Biochemist: The target is a glutathione S-transferase from Gammaproteobacteria: MLKLHGFSSSNYYNVPKLALLEKGLPFEEVVSYTGVGPKYRPEYLQKSPLGKVPCVETPEGFISESRAIFEYIERAHPEPSLLPDTPFGVAKVQEFSQFIELYFELVARRLIPNLLSGRQADPAVLKEVESGLTKAAAALPTLSSFETFAYGDQFTLADIAAILNLPVVRDVGNRFFNKDPLAAVPGLSDYCARMEERPHVKTIRADAAADRPGFMAHLKELYGI

The starting binder is a nanobody, numbered sequentially along its chain: EVQLVESGGGVVQPGGSLRLSCAASGFTLSLYRMYWYRQAAGIERELIASITYTGIIWYVDSVKGRFTISRDNSENTMYLQMNSLRAEDTGLYYCATSISNGNRQVRVWGQGTLVTVSS

Structural biologist: Every structure and binding effect we discuss is computed, not measured.

Biochemist: How does R33K, in CDR1, alter the interaction with the target?

Structural biologist: It is predicted to enhance it, so this mutant becomes the working design. Lysine keeps the salt bridge to target Glu79 and the contacts with Asp85, but gives up arginine's bonds to Glu74, Pro78 and Ser81. Binder Gln105 also loses hold of target Thr86. These losses don't explain the gain.

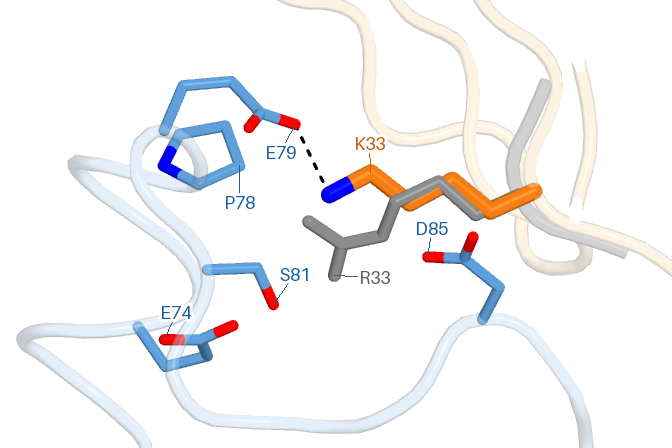
R33K beside target Glu74, Pro78, Glu79, Ser81 and Asp85, with the old side chain gray, the new one orange and target residues blue. Here and below, any dashes link polar atoms that lie close in one sampled model; the description keeps to bonds found in a majority of the models.

Biochemist: Is the binder worse than the working design after R107D, in CDR3?

Structural biologist: Yes, it is predicted to bind far worse. Arg107 forms a salt bridge with target Asp85, and the mutant has no reliable pose. Aspartate probably turns that attraction into repulsion.

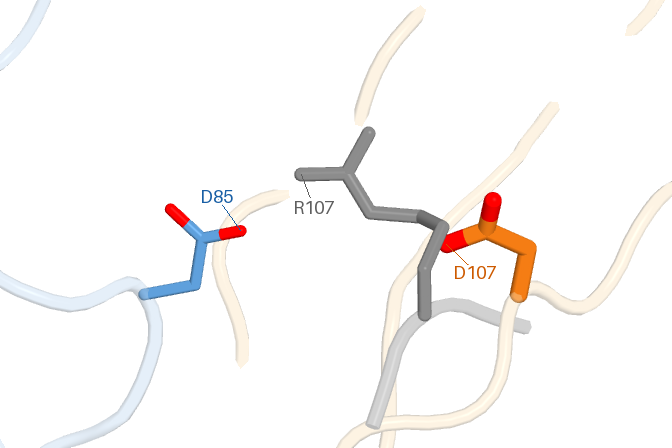
R107D with target Asp85.

Biochemist: Suppose we introduce R107G instead. Is binding predicted to drop?

Structural biologist: Yes, steeply, again without a dependable pose. Glycine is uncharged, which suggests that losing the arginine and its bridge to target Asp85 is costly even without repulsion. Arg107 stays.

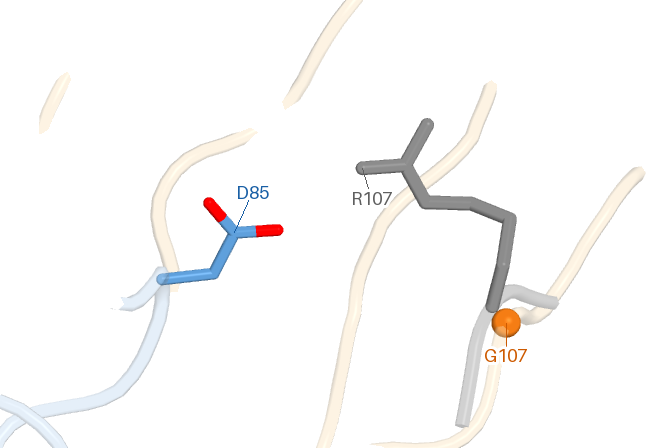
R107G laid onto the earlier design's pose, with target Asp85.

Biochemist: I need something at least as good as the working design. Does Y35G, in CDR1, clear that bar?

Structural biologist: No, its predicted binding falls short. Tyr35 rests against target Asp85 and hydrogen-bonds to it. The mutant's placement is uncertain, but glycine has no side chain for either job, which likely explains the decline.

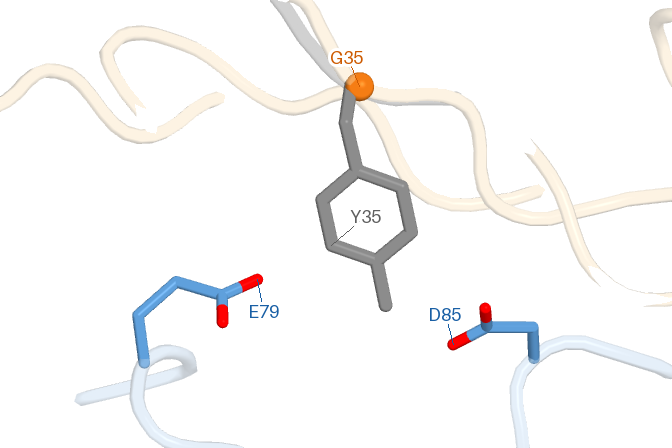
Y35G with target Glu79 and Asp85.

Biochemist: Good or bad for binding: I56Y in CDR2 with N103Q in CDR3?

Structural biologist: Very bad, by prediction. Ile56 lies against target Arg75 and Pro78, while binder Asn103 bonds backbone to backbone with target Gly152. No trustworthy pose emerges. Tyrosine may be too bulky, but I can't separate the two changes.

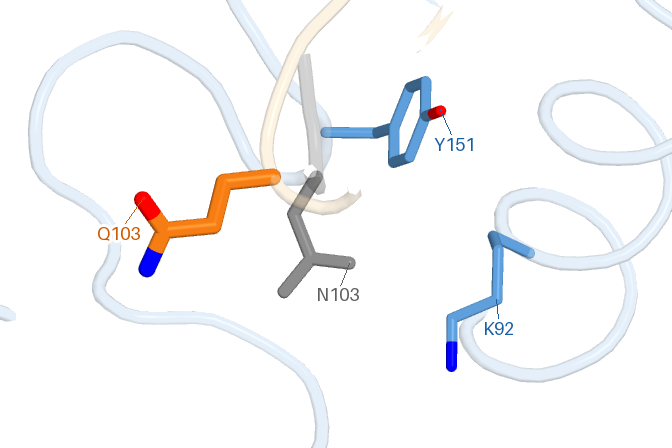
N103Q with target Lys92 and Tyr151.

Biochemist: What does N103P alone do to the interaction?

Structural biologist: It leaves the modelled interaction about level, and the working design keeps Asn103. Proline preserves the backbone hydrogen bond to target Gly152 and adds packing against Tyr151. That bond apparently doesn't need asparagine's side chain.

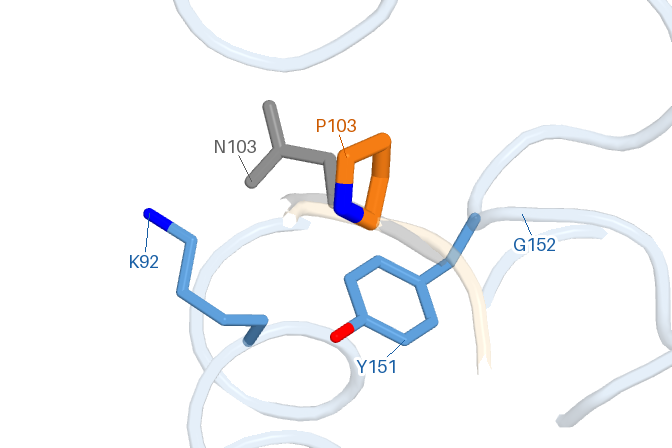
N103P with target Lys92, Tyr151 and Gly152.

Biochemist: Do Y32F and K33N together, both in CDR1, make a worse binder?

Structural biologist: Yes, computed binding is much worse. Tyr32 touches target Thr86, and binder Lys33 pairs with target Glu79. The mutant can't be placed reliably. Removing a positive charge beside that acid is a plausible cause, though losing the tyrosine hydroxyl may contribute.

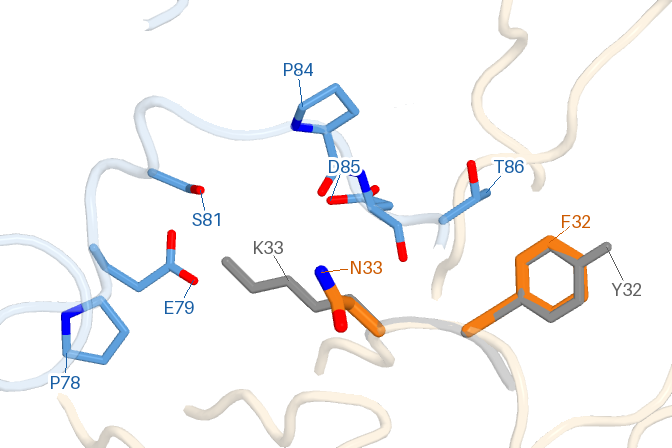
Y32F and K33N laid onto the earlier design's pose, near target Glu79, Asp85 and Thr86.

Biochemist: Assume Q105Y goes into CDR3. Is binding expected to fall?

Structural biologist: Yes, it is expected to fall sharply. Gln105 fits against target Pro84 and Asp85, hydrogen-bonding to the latter's backbone and to target Gln154. Tyrosine yields no convincing pose, perhaps because its rigid ring can't fit so close to that loop.

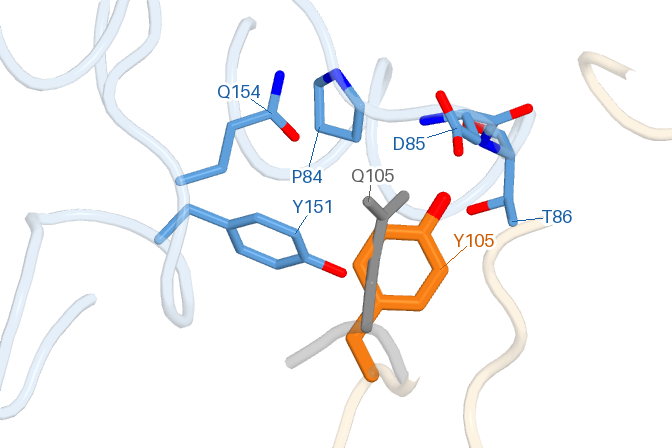
Q105Y laid onto the earlier design's pose, near target Pro84, Asp85 and Gln154.

Biochemist: Does Y53S in CDR2, combined with N103P, at least match the working design?

Structural biologist: No, it is predicted to fall far short, and its pose is unresolved. Since N103P alone is tolerated, suspicion falls on Y53S or the combination. In the starting complex, binder Tyr53 leans on Val90 in a target helix, a hydrophobic contact that little serine probably can't supply.

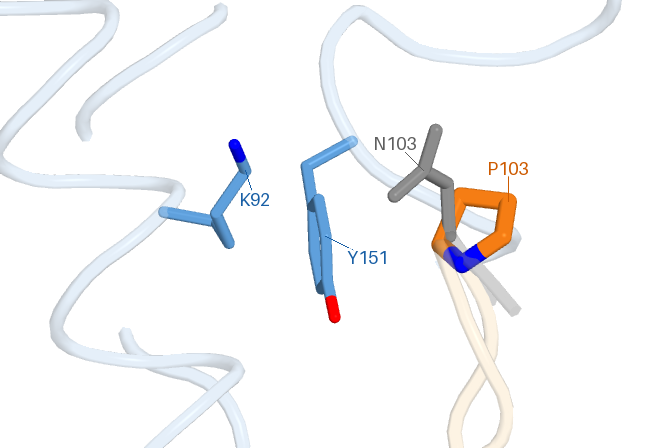
N103P in the double mutant, with target Lys92 and Tyr151.

Biochemist: Are S50K and W58H, together in CDR2, good or bad for binding?

Structural biologist: Bad, with a large predicted loss. Ser50 hydrogen-bonds to target Glu79, and binder Trp58 covers target Pro78 and Glu79. Lysine might seem suited to that acid, yet no credible pose results. Crowding by lysine or poorer coverage by histidine could be responsible.

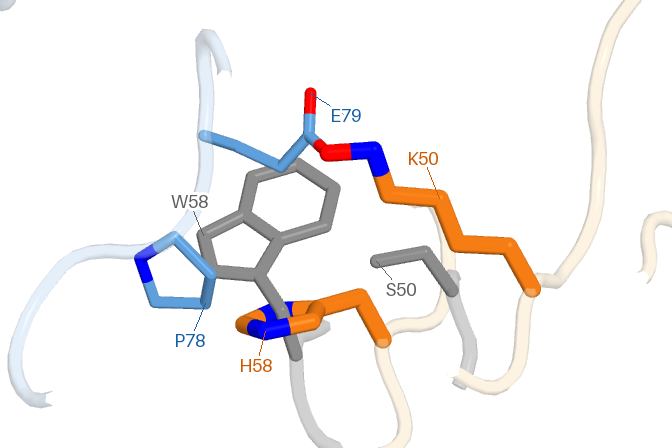
S50K and W58H with target Pro78 and Glu79.

Biochemist: How does Y53M with Q105V affect the interaction?

Structural biologist: The predicted interaction is greatly diminished. Methionine replaces the aromatic ring near target Val90, and valine can't make glutamine's side-chain hydrogen bonds to target Asp85 and Gln154. The new contacts are uncertain, and either change could be to blame.

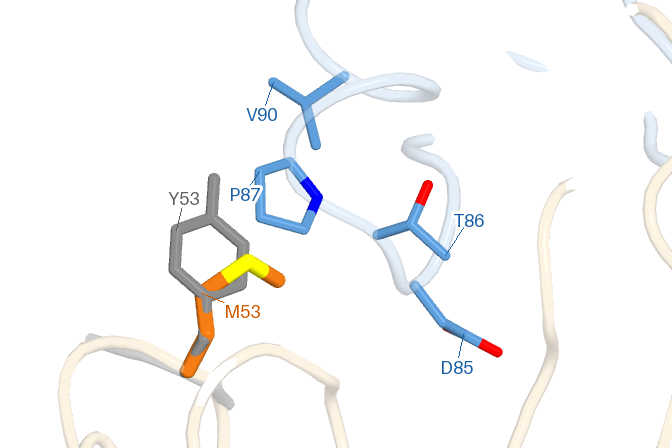
Y53M with target Asp85, Thr86, Pro87 and Val90.

Biochemist: Is the binder worse after Q105E?

Structural biologist: No, it is predicted to bind far better, and Q105E joins R33K in the working design. Glutamate keeps the contacts with target Pro84 and Asp85 and, in place of the Gln154 bond, packs against Thr86 and hydrogen-bonds to its backbone and side chain. Binder Ser100 loses its own bond to that threonine. A carboxylate is a strong hydrogen-bond acceptor, which may outweigh the like charge of target Asp85 nearby.

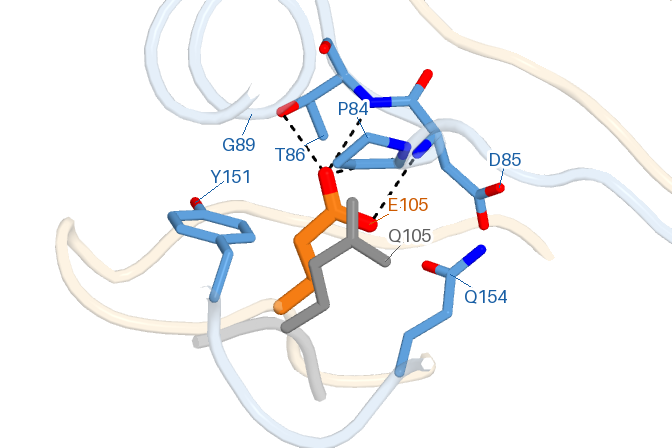
Q105E with target Pro84, Asp85, Thr86 and Gln154.

Biochemist: If we then introduce E105N, is binding predicted to drop?

Structural biologist: Yes, a long way, so Glu105 stays. The mutant has no settled pose. Asparagine is shorter and neutral, and probably can't reproduce glutamate's hydrogen bonds to target Asp85 and Thr86.

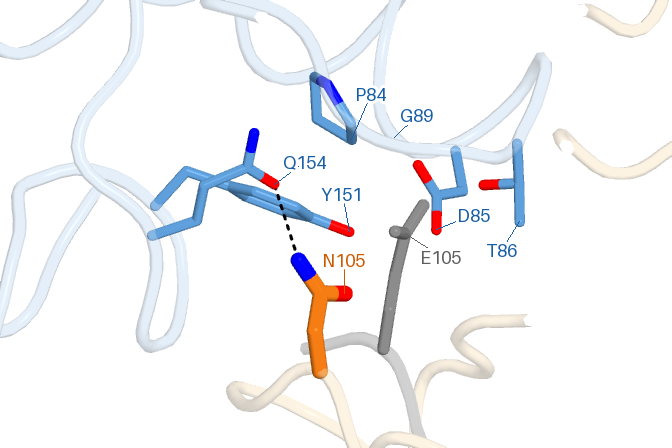
E105N with target Pro84, Asp85 and Thr86.

Biochemist: Does S100D, in CDR3, meet the standard of the working design?

Structural biologist: No, computed binding is weaker. Ser100 only grazes target Thr86, Phe88 and Tyr151, whereas aspartate packs against the first two and hydrogen-bonds to the third. The added contacts don't account for the loss, though partly burying a charge might.

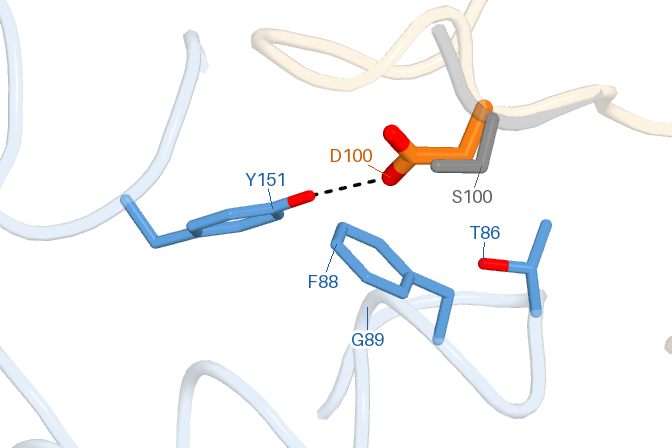
S100D with target Thr86, Phe88 and Tyr151.

Biochemist: Good or bad for binding: W58K?

Structural biologist: Very bad, the prediction says. Lysine still touches target Glu79 but forms no salt bridge and loses Pro78. Binder Lys33 and Tyr35 lose some contact with target Asp85, and framework Leu47 parts from target Glu79. Binder Tyr32 and Ser100 gain contacts, apparently without compensating. Tryptophan's broad ring may help seat this side of the interface.

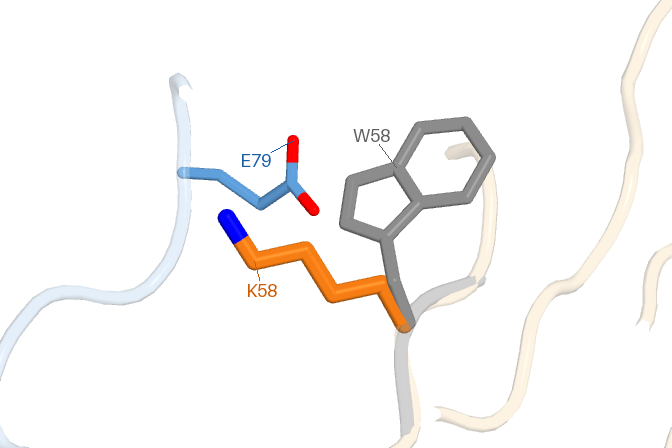
W58K with target Glu79, the old binder laid onto the new pose.

Biochemist: How do Y32H and K33R together alter the interaction?

Structural biologist: They are predicted to enhance it, and both are kept. His32 touches target Thr86 as tyrosine does. Arg33 retains target Glu79 and Asp85 while regaining the Glu74 salt bridge and hydrogen bonds to Ser81 and the Pro78 backbone. Binder Leu31, Ser50 and Ser98 add contacts with target Pro87, Glu79 and Asp85, respectively. Neither change gets sole credit, and since lysine does better in the starting background, the preference at position 33 may depend on other residues.

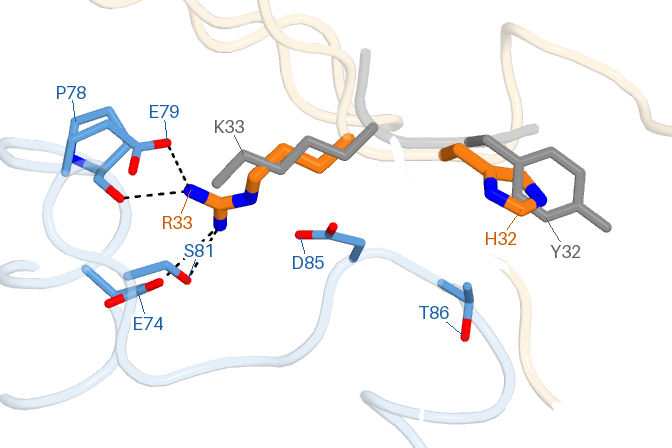
Y32H and K33R with target Glu74, Pro78, Glu79, Ser81, Asp85 and Thr86.

Biochemist: Which design is best overall?

Structural biologist: The one carrying Y32H and Q105E, with Arg33 as at the start. Its interface is modelled with confidence, and it is predicted to bind far better than the starting nanobody: EVQLVESGGGVVQPGGSLRLSCAASGFTLSLHRMYWYRQAAGIERELIASITYTGIIWYVDSVKGRFTISRDNSENTMYLQMNSLRAEDTGLYYCATSISNGNREVRVWGQGTLVTVSS

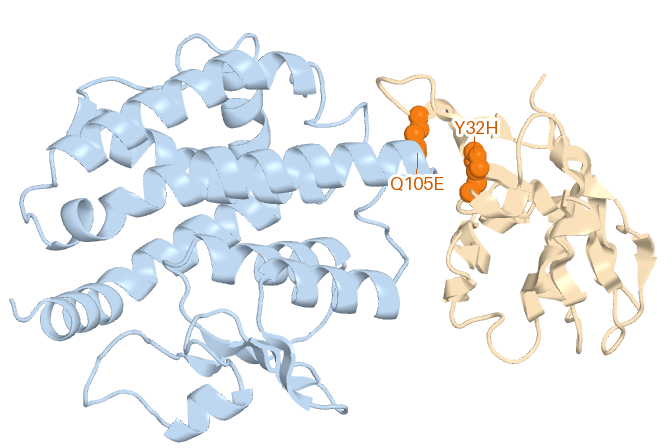
The whole final complex, with the target pale blue, the binder pale orange and the changed side chains, His32 and Glu105, as orange spheres.

Biochemist: So what does this target want from a binder?

Structural biologist: The predictions favor positive charges and hydrogen-bond donors around its acidic residues. Binder Arg107, Tyr35 and Ser98 surround target Asp85, and binder Arg104 pairs with target Glu147 and Asp153. A basic residue at binder position 33 meets target Glu79, with arginine beside His32 in the best design. Binder position 105 is the exception, where glutamate is favored, apparently for its reach and ability to accept hydrogen bonds from the target's Asp85 and Thr86.

They also favor hydrophobic cover over target Pro78 from binder Trp58 and probably Ile56, and, less certainly, keeping binder Tyr53. In the binder, they argue against removing Arg107 or Tyr35, or placing lysine at 58, aspartate at 100, or tyrosine or asparagine at 105.